How can a binder grip a surface where greasy and polar groups lie side by side? This largely helical site on the ProQ/FinO domain-containing protein from Rhizobium sp. MHM7A mixes valines, leucines and tyrosines with histidines, amides and charged side chains. Covering the nonpolar groups is generally favorable, but a polar group taken out of water needs a new partner.

The target sequence: MRRSSLAWRRRMAKRLGQQDREAVLDFHKLLAKNHPQTFSDPASPVARLAPLKVGIHRDLCEKYPDVSKKTIRNFVNGYVYHPAYLRLTAVAQTNRIDLEGQVSGVVTEEQAQHSLALMEKHAAERKARQQSKSA

The starting binder, a nanobody: EVQLVESGGGLVQAGGSLGLSCSASGLTSGYYNMGWYRQAPGKQREFVARIITERNIKYADTVKGRFTISRDNAKNTVYLQMNSLKPEDTAVYYCSSYDQMDGDYWGQGTLVTVSS

Predicted complex (target, then binder):
């Protein structure tokens, strides 16, 4: 049985196995190499440059047929729900960029409210974890 | 493929109540919102209600206090309980969903008619 709530939370926060995480990291590095105007290196302090075109995963599937659709889906899902990305999409009317770094739409007011609500939820979860850890 | 299917529409007398539901399938993340819009004949589609999280629910001013949105995450289903219905509530009601990966999805709509 699971013993530590912190260890359990870290395992639950990891939704991907090690092999899947490695594939996503390798893909991110490839994207930073091939699309530097859109993606920075995952080790960079600024790993997310701007909001992405909605549905960009379909463009990625088309451009990278040799990369599994699972890896592409895992990458995009992890990328767009990361706290740093939510902060970018919490500002309405911010430009979205495609794979070539060109403007492709904006963050709508409704989309910004979605990101703000998720940030609020994540902040509440962080506070609960810290209080549990201190206790 | 994401699909949204509404049900529960029909004819009801003014002052009555009606419950709508919307079942979602094919969603790929756990971070989607769900909501309801409506469109009366000759009018633009308007916002009715949205639930993002259990603590983030919004209603249009015209339905506050009469309509309640709720969600059953285990069933991927959103509900709209409509009370104290007025003829002005007559419209086709559309279920909507949004997430950051896939964008917006819409149901086919369900007709609600409120007679005097």
């Amino acid at each position: 049985m699971r013993r530590s709530s912190l260890a359990w939370r870290r395992r639950m926060a990891k939704r991907l196995g090690q092999q899947d995480r490695e594939a996503v990291l390798d893909f991110h590095k490839l994207l930073a190499k091939n699309h530097p105007q859109t993606f920075s290196d995952p080790a960079s302090p600024v790993a997310r440059l701007a909001p992405l075109k909605v549905g960009i995963h379909r463009d990625l599937c088309e451009k990278y047929p040799d990369v599994s659709k699972k890896t592409i889906r895992n990458f995009v899902n992890g990328y767009v729900y990361h706290p740093a990305y939510l902060r970018l999409t919490a500002v309405a009317q911010t430009n979205r960029i495609d794979l070539e770094g060109q403007v492709s739409g904006v963050v709508t007011e409704e989309q910004a409210q979605h990101s703000l609500a998720l940030m609020e939820k994540h902040a509440a979860e962080r506070k609960a974890r810290q209080q549990s850890k201190s206790a | 493929e994401v699909q949204l299917v509404e049900s529960g529409g029909g004819l009801v007398q003014a002052g009555g109540s009606l419950g709508l539901s919307c079942s979602a399938s094919g969603l790929t993340s756990g971070y989607y919102n769900m909501g309801w819009y409506r469109q009366a004949p000759g009018k633009q589609r308007e916002f009715v209600a949205r639930i993002i999280t259990e603590r983030n629910i919004k209603y249009a001013d015209t339905v506050k206090g009469r309509f309640t949105i709720s969600r059953d995450n285990a069933k991927n289903t959103v509900y709209l309980q409509m009370n104290s219905l007025k003829p002005e509530d007559t419209a086709v009601y559309y279920c909507s969903s949004y997430d950051q990966m896939d964008g917006d999805y819409w149901g086919q709509g369900t007709l609600v008619t409120v007679s005097s």

Residues are numbered sequentially along each chain, with no antibody numbering scheme. All structures and binding effects here come from computation rather than measurement.

At the start, the binder's CDR3 loop sets Gln100 against target Val80, Tyr81 and His114, and Met101 against target His57, Arg73, Val76 and Asn77. CDR1 meets target Tyr81 and Leu118, while CDR2 lies around target Ala117. Each variant applies its edits to the working design, the best binder so far.

## Variant 1

Are N56Q and Y98Q predicted to strengthen binding to the target?

Result: No, predicted binding gets much weaker. Before the edits, binder Asn56 rests on target Ala117, and binder Tyr98 on target Gln111 and His114. The variant cannot be placed reliably, so there are no new contacts to explain the loss. Both edits are dropped.

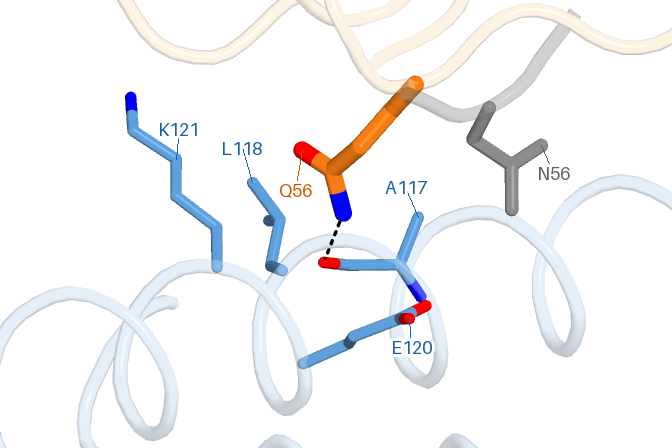
N56Q near target Ala117, Leu118, Glu120 and Lys121, with the old side chain in gray, the new one in orange and target residues in blue. These views use one predicted model apiece and draw its polar contacts as dashes; the description keeps to bonds found in a majority of the models.

## Variant 2

In which direction do Q100S and D102W shift predicted affinity?

Result: Downward; computed affinity drops sharply. Binder Gln100 hydrogen-bonds to target Thr89, Ser115 and the Val80 backbone, whereas binder Asp102 only grazes the site. No dependable arrangement emerges afterward. Serine may be too short to fill glutamine's place, though the bulky tryptophan could also contribute. Neither edit is kept.

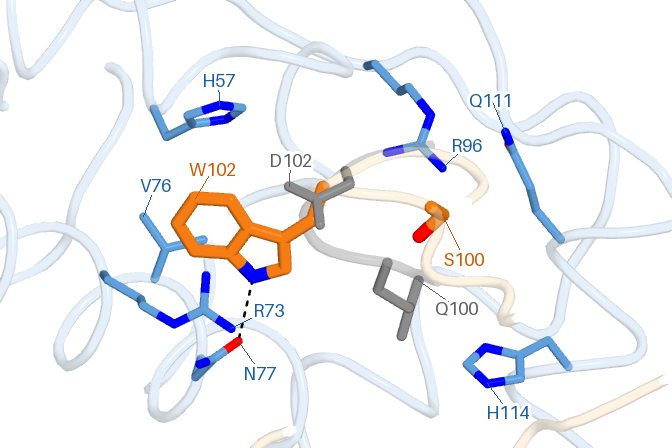
Q100S and D102W, with target residues including His57, Asn77 and His114.

## Variant 3

Is the binder expected to bind better with D99E and D102F?

Result: No, worse in the prediction. Binder Glu99 stays as peripheral as the aspartate, while binder Phe102 gains packing against target His57, Val76 and Asn77. However, binder Met101 leaves target His57, and hydrogen bonds to target His114 and Ser115 disappear. The new ring may compete for surface the methionine already covers. The working design stands.

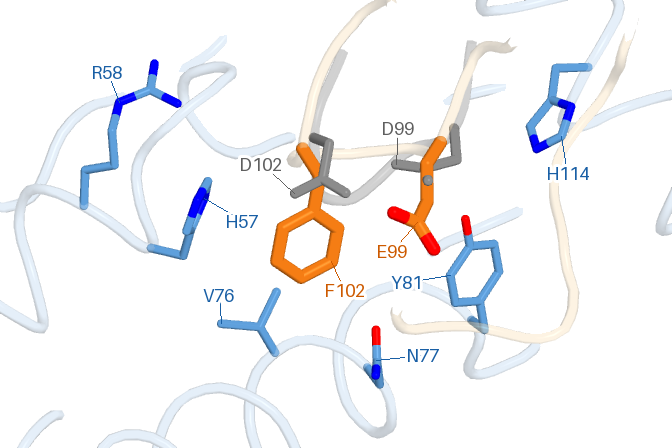
D102F and D99E, with target residues including His57, Val76, Asn77 and Tyr81.

## Variant 4

Do Y31I, N33Y, Q100L and M101W strengthen modelled binding?

Result: No, modelled binding gets far weaker. Binder Tyr31, Gln100 and Met101 supply much of the starting interface, and all change at once, along with the lightly engaged Asn33. Without a trustworthy structure, the loss cannot be traced to any one edit. The set is discarded.

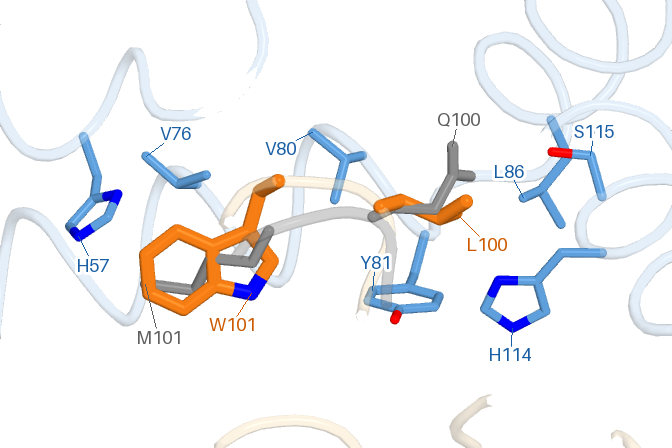
Q100L and M101W, with target residues including Val76, Val80, Tyr81 and His114.

## Variant 5

Which way do D102T and G103R move computed affinity?

Result: Downward; affinity is predicted to fall steeply. Binder Asp102 and Gly103 only skim the target near Val54, and the variant finds no convincing fit. Removing an acid and adding a base near target Arg58 may be unfavorable, or the loop may need glycine's flexibility. Neither edit carries forward.

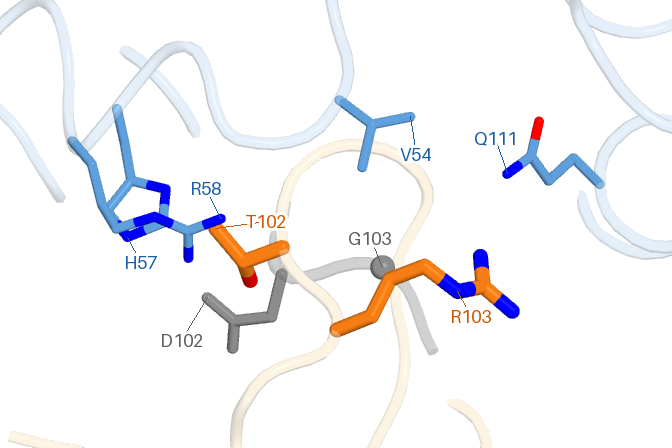
D102T and G103R, with target Val54, His57, Arg58 and Gln111.

## Variant 6

Is predicted binding better with I52V, N56D, Y98S and G103Y?

Result: No, it is predicted to be much worse. Binder Ile52, Asn56 and Tyr98 together cover target Gln111, His114 and Ala117. Smaller side chains at 52 and 98 could thin that cover, but the variant's placement is too uncertain to tell. The starting binder remains the working design.

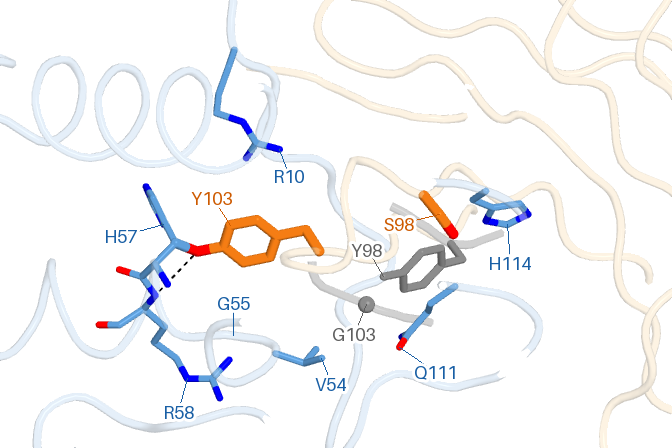
G103Y and Y98S, with target residues including Val54, Gln111 and His114.

## Variant 7

Are N33T and Q100L expected to strengthen binding?

Result: Yes, they strengthen predicted binding. Binder Thr33 hydrogen-bonds to target His114, which the asparagine hardly reaches. Binder Leu100 gives up glutamine's hydrogen bonds but nestles against target Val80, Tyr81, Thr89 and His114. Elsewhere, binder Ser29 gains a hydrogen bond to target Tyr81, while binder Met101 loses its backbone bond to target Gly55.

Leucine plausibly suits this partly nonpolar pocket because it costs less to remove from water than an amide. Yet Q100L also appears in the much weaker variant 4, so context matters and the credit belongs to the pair. Both edits enter the working design.

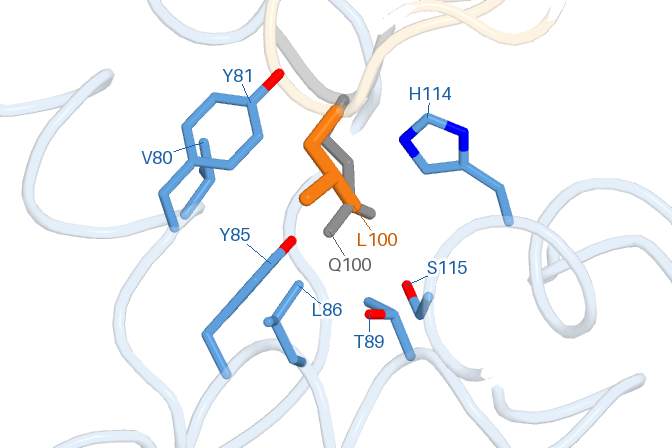
Q100L, with target residues including Val80, Tyr81, Thr89 and His114.

## Variant 8

In which direction do T53I, Y98F, L100H and G103R shift modelled affinity?

Result: Downward; modelled affinity drops a long way. Binder Ile53, Phe98 and Arg103 all add packing, but His100 only brushes target Asn77 and Val80, leaving leucine's pocket. Binder Ser29 also lets go of target Tyr81, and binder Lys58 loses a salt bridge to target Glu110. Extra contact at the rim apparently cannot repay these losses. The edits are dropped.

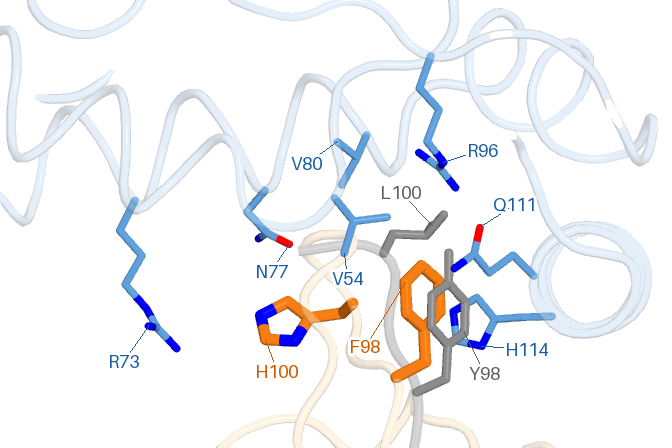
L100H and Y98F, with target residues including Val54, Asn77, Val80 and His114.

## Variant 9

Is the binder predicted to hold the target better with L100Y and D104G?

Result: No, far worse by computation. Binder Leu100 occupies the pocket, while binder Asp104 makes only glancing contact with target Gln111. Tyrosine may be too large for the space, although no reliable complex is available to show it. The working design is unchanged.

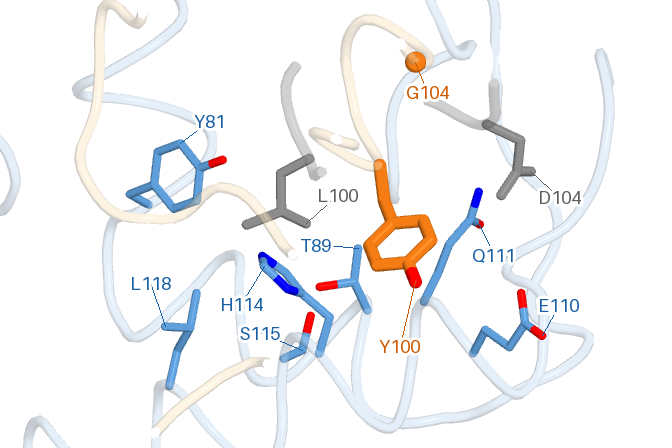
L100Y and D104G, with target residues including Tyr81, Thr89, Gln111 and His114.

## Variant 10

Do G30N, Y32V, Y98Q and M101I strengthen computed binding?

Result: Yes, computed binding gets stronger. Where glycine has no lasting contact, binder Asn30 hydrogen-bonds to target Asn77 through side chain and backbone, and the backbones of binder Leu27 and Thr28 now bond to target Arg73. Binder Ile101 restores the backbone bond to target Gly55 and trades packing on target His57 and Arg73 for Val80 and Tyr81, plausible partners for a branched hydrocarbon.

Binder Val32 stays marginal, and binder Gln98 moves from target Gln111 and His114 to Glu110, which loses its salt bridges to binder Arg50 and Lys58. Y98Q also belongs to the much weaker variant 1, so its own effect is unclear. All four edits are kept.

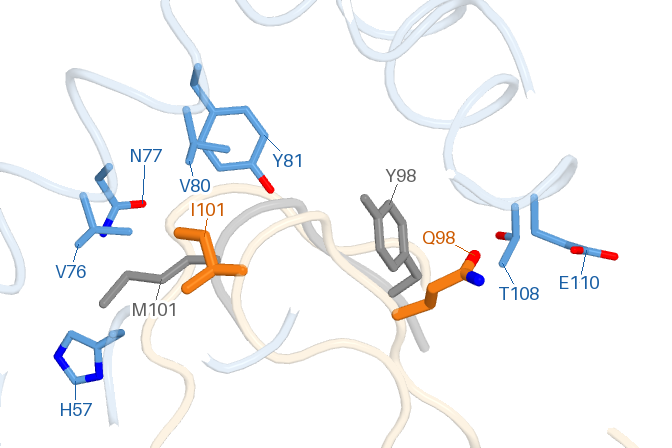
M101I and Y98Q, with target residues including Val76, Val80, Tyr81 and Glu110.

## Variant 11

Which way do Y31H and D104E move predicted affinity?

Result: Upward; affinity is expected to rise. Like the tyrosine, binder His31 lies against target Tyr81 and Leu118 and bonds to that Tyr81 through its backbone. Binder position 104 has no persistent contact with either acid. The edited residues' contacts thus leave the gain unexplained, but it may be indirect: binder Gln98 gains a hydrogen bond to target Gln111, and binder Ile101 reaches target His57. Both edits join the working design.

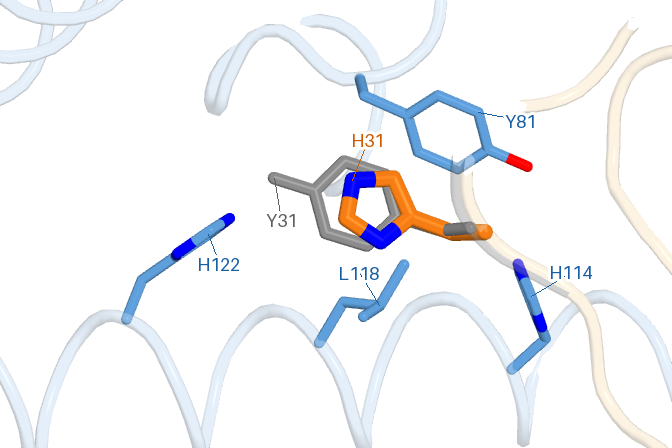
Y31H, with target Tyr81, His114, Leu118 and His122.

## Variant 12

Is modelled binding better with N30S, H31Y, T53S and Q98Y?

Result: No, it is modelled as worse. The shorter binder Ser30 loses target Asn77, and binder Ser53 loses target Ala117 and Lys121. The new tyrosines find hydrogen bonds, at 31 to the backbone of target His114 and Leu118 and at 98 to target Arg96. But the binder shifts, and CDR1 sheds bonds to target His57 and Arg73, which probably helps outweigh those gains. None of the edits is kept.

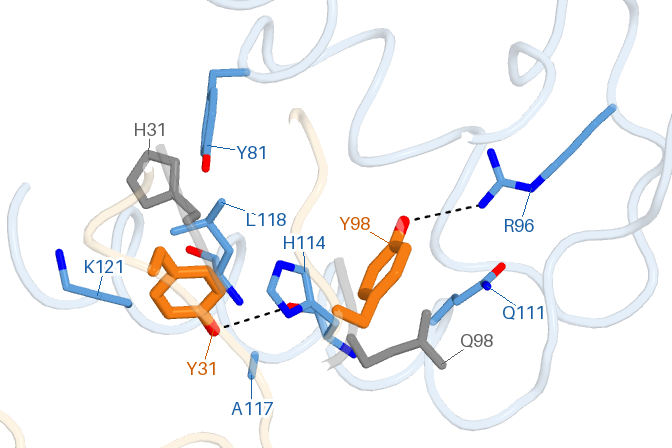
H31Y and Q98Y, with target residues including Tyr81, Arg96, His114 and Leu118.

## Variant 13

Are T33Q and Q98Y predicted to tighten binding?

Result: No, predicted binding gets weaker. Binder Gln33 preserves the hydrogen bond to target His114. Binder Tyr98 leans on target Gln111 and His114 but lacks glutamine's bond to that Gln111. Binder Thr28 also loses its bond to target His57, and CDR2 loses some packing, suggesting that the larger side chains disturb the wider fit. The working design stays.

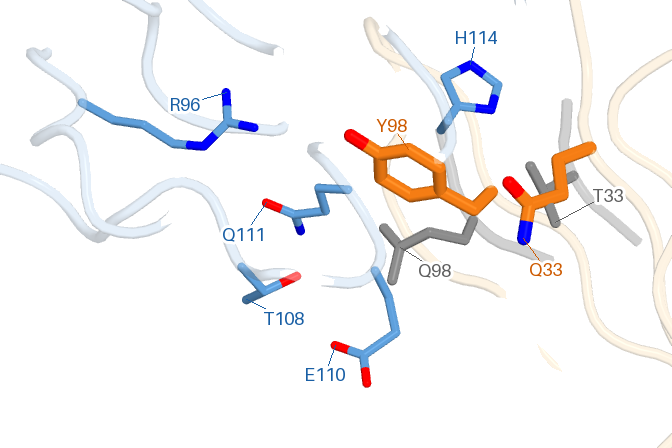
Q98Y and T33Q, with target residues including Glu110, Gln111 and His114.

## Variant 14

In which direction do N30Q and D102I shift expected affinity?

Result: Downward; predicted affinity falls greatly. Binder Gln30 carries the same amide as asparagine, one carbon farther out, yet no longer holds target Asn77. Binder Ile102 gains contact with target His57, while binder Thr28 loses it and binder Leu27 releases target Arg73. Reach may matter at position 30, or the isoleucine may displace CDR1. Both edits are discarded.

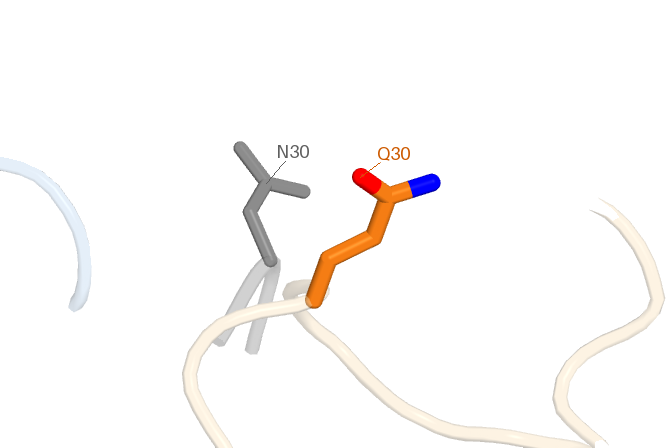
N30Q, with the old binder laid onto the new pose and no target residue near enough to draw.

## Variant 15

Is the binder expected to bind better with T28S, H31Y, Q98Y and D99S?

Result: No, computed binding is worse. Binder Ser28 bonds to target Arg73 but lacks threonine's hold on target His57 and Asn77. The tyrosines pack without their predecessors' hydrogen bonds, and binder Ser99 remains peripheral. Salt bridges to target Glu110 return, but apparently cannot compensate as binder Leu27 and Asn30 also lose their bonds. The edits are set aside.

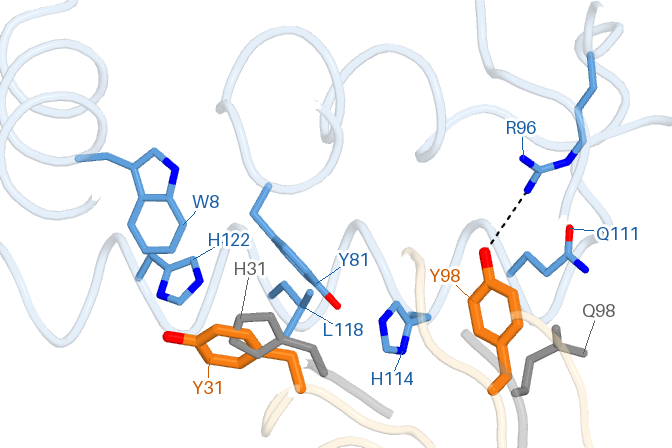
H31Y and Q98Y, with target residues including Trp8, Tyr81, Gln111 and Leu118.

## Variant 16

Do S29M and V32T strengthen predicted binding?

Result: No, binding is predicted to weaken greatly. Binder Met29 lacks serine's hydroxyl and loses the hydrogen bond to target Tyr81, while binder Thr32, like valine, scarcely meets target His114. Binder Leu27 loses its bond to target Arg73, and binder Thr28 its hold on target His57. A small polar residue at 29 may help seat the loop. Neither edit is kept.

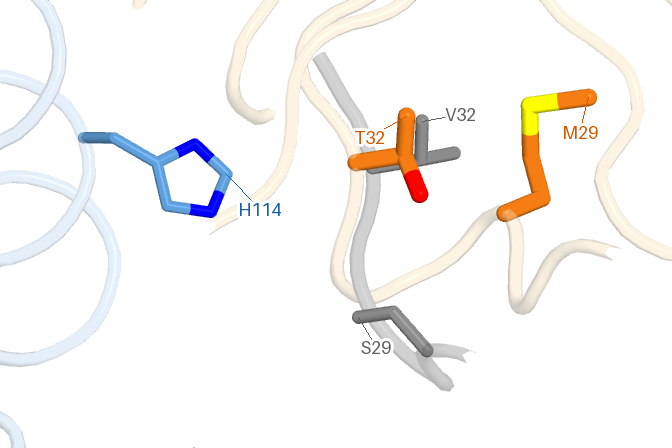
S29M and V32T near target His114, with the old binder laid onto the new pose.

## What the predictions favor

The best design is variant 11, predicted to bind far better than the start and with a confidently modelled interface. It carries G30N, Y31H, Y32V, N33T, Y98Q, Q100L, M101I and D104E.

Its sequence: EVQLVESGGGLVQAGGSLGLSCSASGLTSNHVTMGWYRQAPGKQREFVARIITERNIKYADTVKGRFTISRDNAKNTVYLQMNSLKPEDTAVYYCSSQDLIDGEYWGQGTLVTVSS

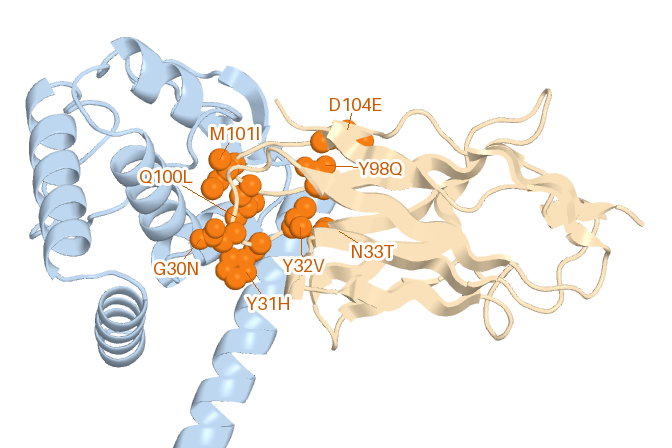
The whole final complex, with the target in pale blue, the binder in pale orange and side chains that differ from the start as orange spheres.

Because every variant combines edits, preferences at single positions are inferences. The predictions favor medium-sized aliphatic side chains in CDR3: binder Leu100 among target Val80, Tyr81, Tyr85, Thr89 and His114, and binder Ile101 over target Val76 and Val80, with its backbone bonded to target Gly55.

Around this core, they favor compact polar side chains in CDR1. Binder Thr28, Ser29, Asn30 and Thr33 hydrogen-bond to target His57, Tyr81, Asn77 and His114 respectively, while the loop's backbone holds target Arg73 and binder His31 covers target Tyr81 and Leu118. Binder Gln98 offers an amide to target Gln111, and binder Ile52, Thr53 and Asn56 rest on the helix around target Ala117.

The predictions disfavor variants with serine or a ring at binder position 100, replacements for binder Ser29, Asn30, Asp102 or Gly103, or a return to tyrosine at binder 31 or 98. Above all, they argue against gaining contact at the rim at the expense of the aliphatic core or the hydrogen bonds of CDR1.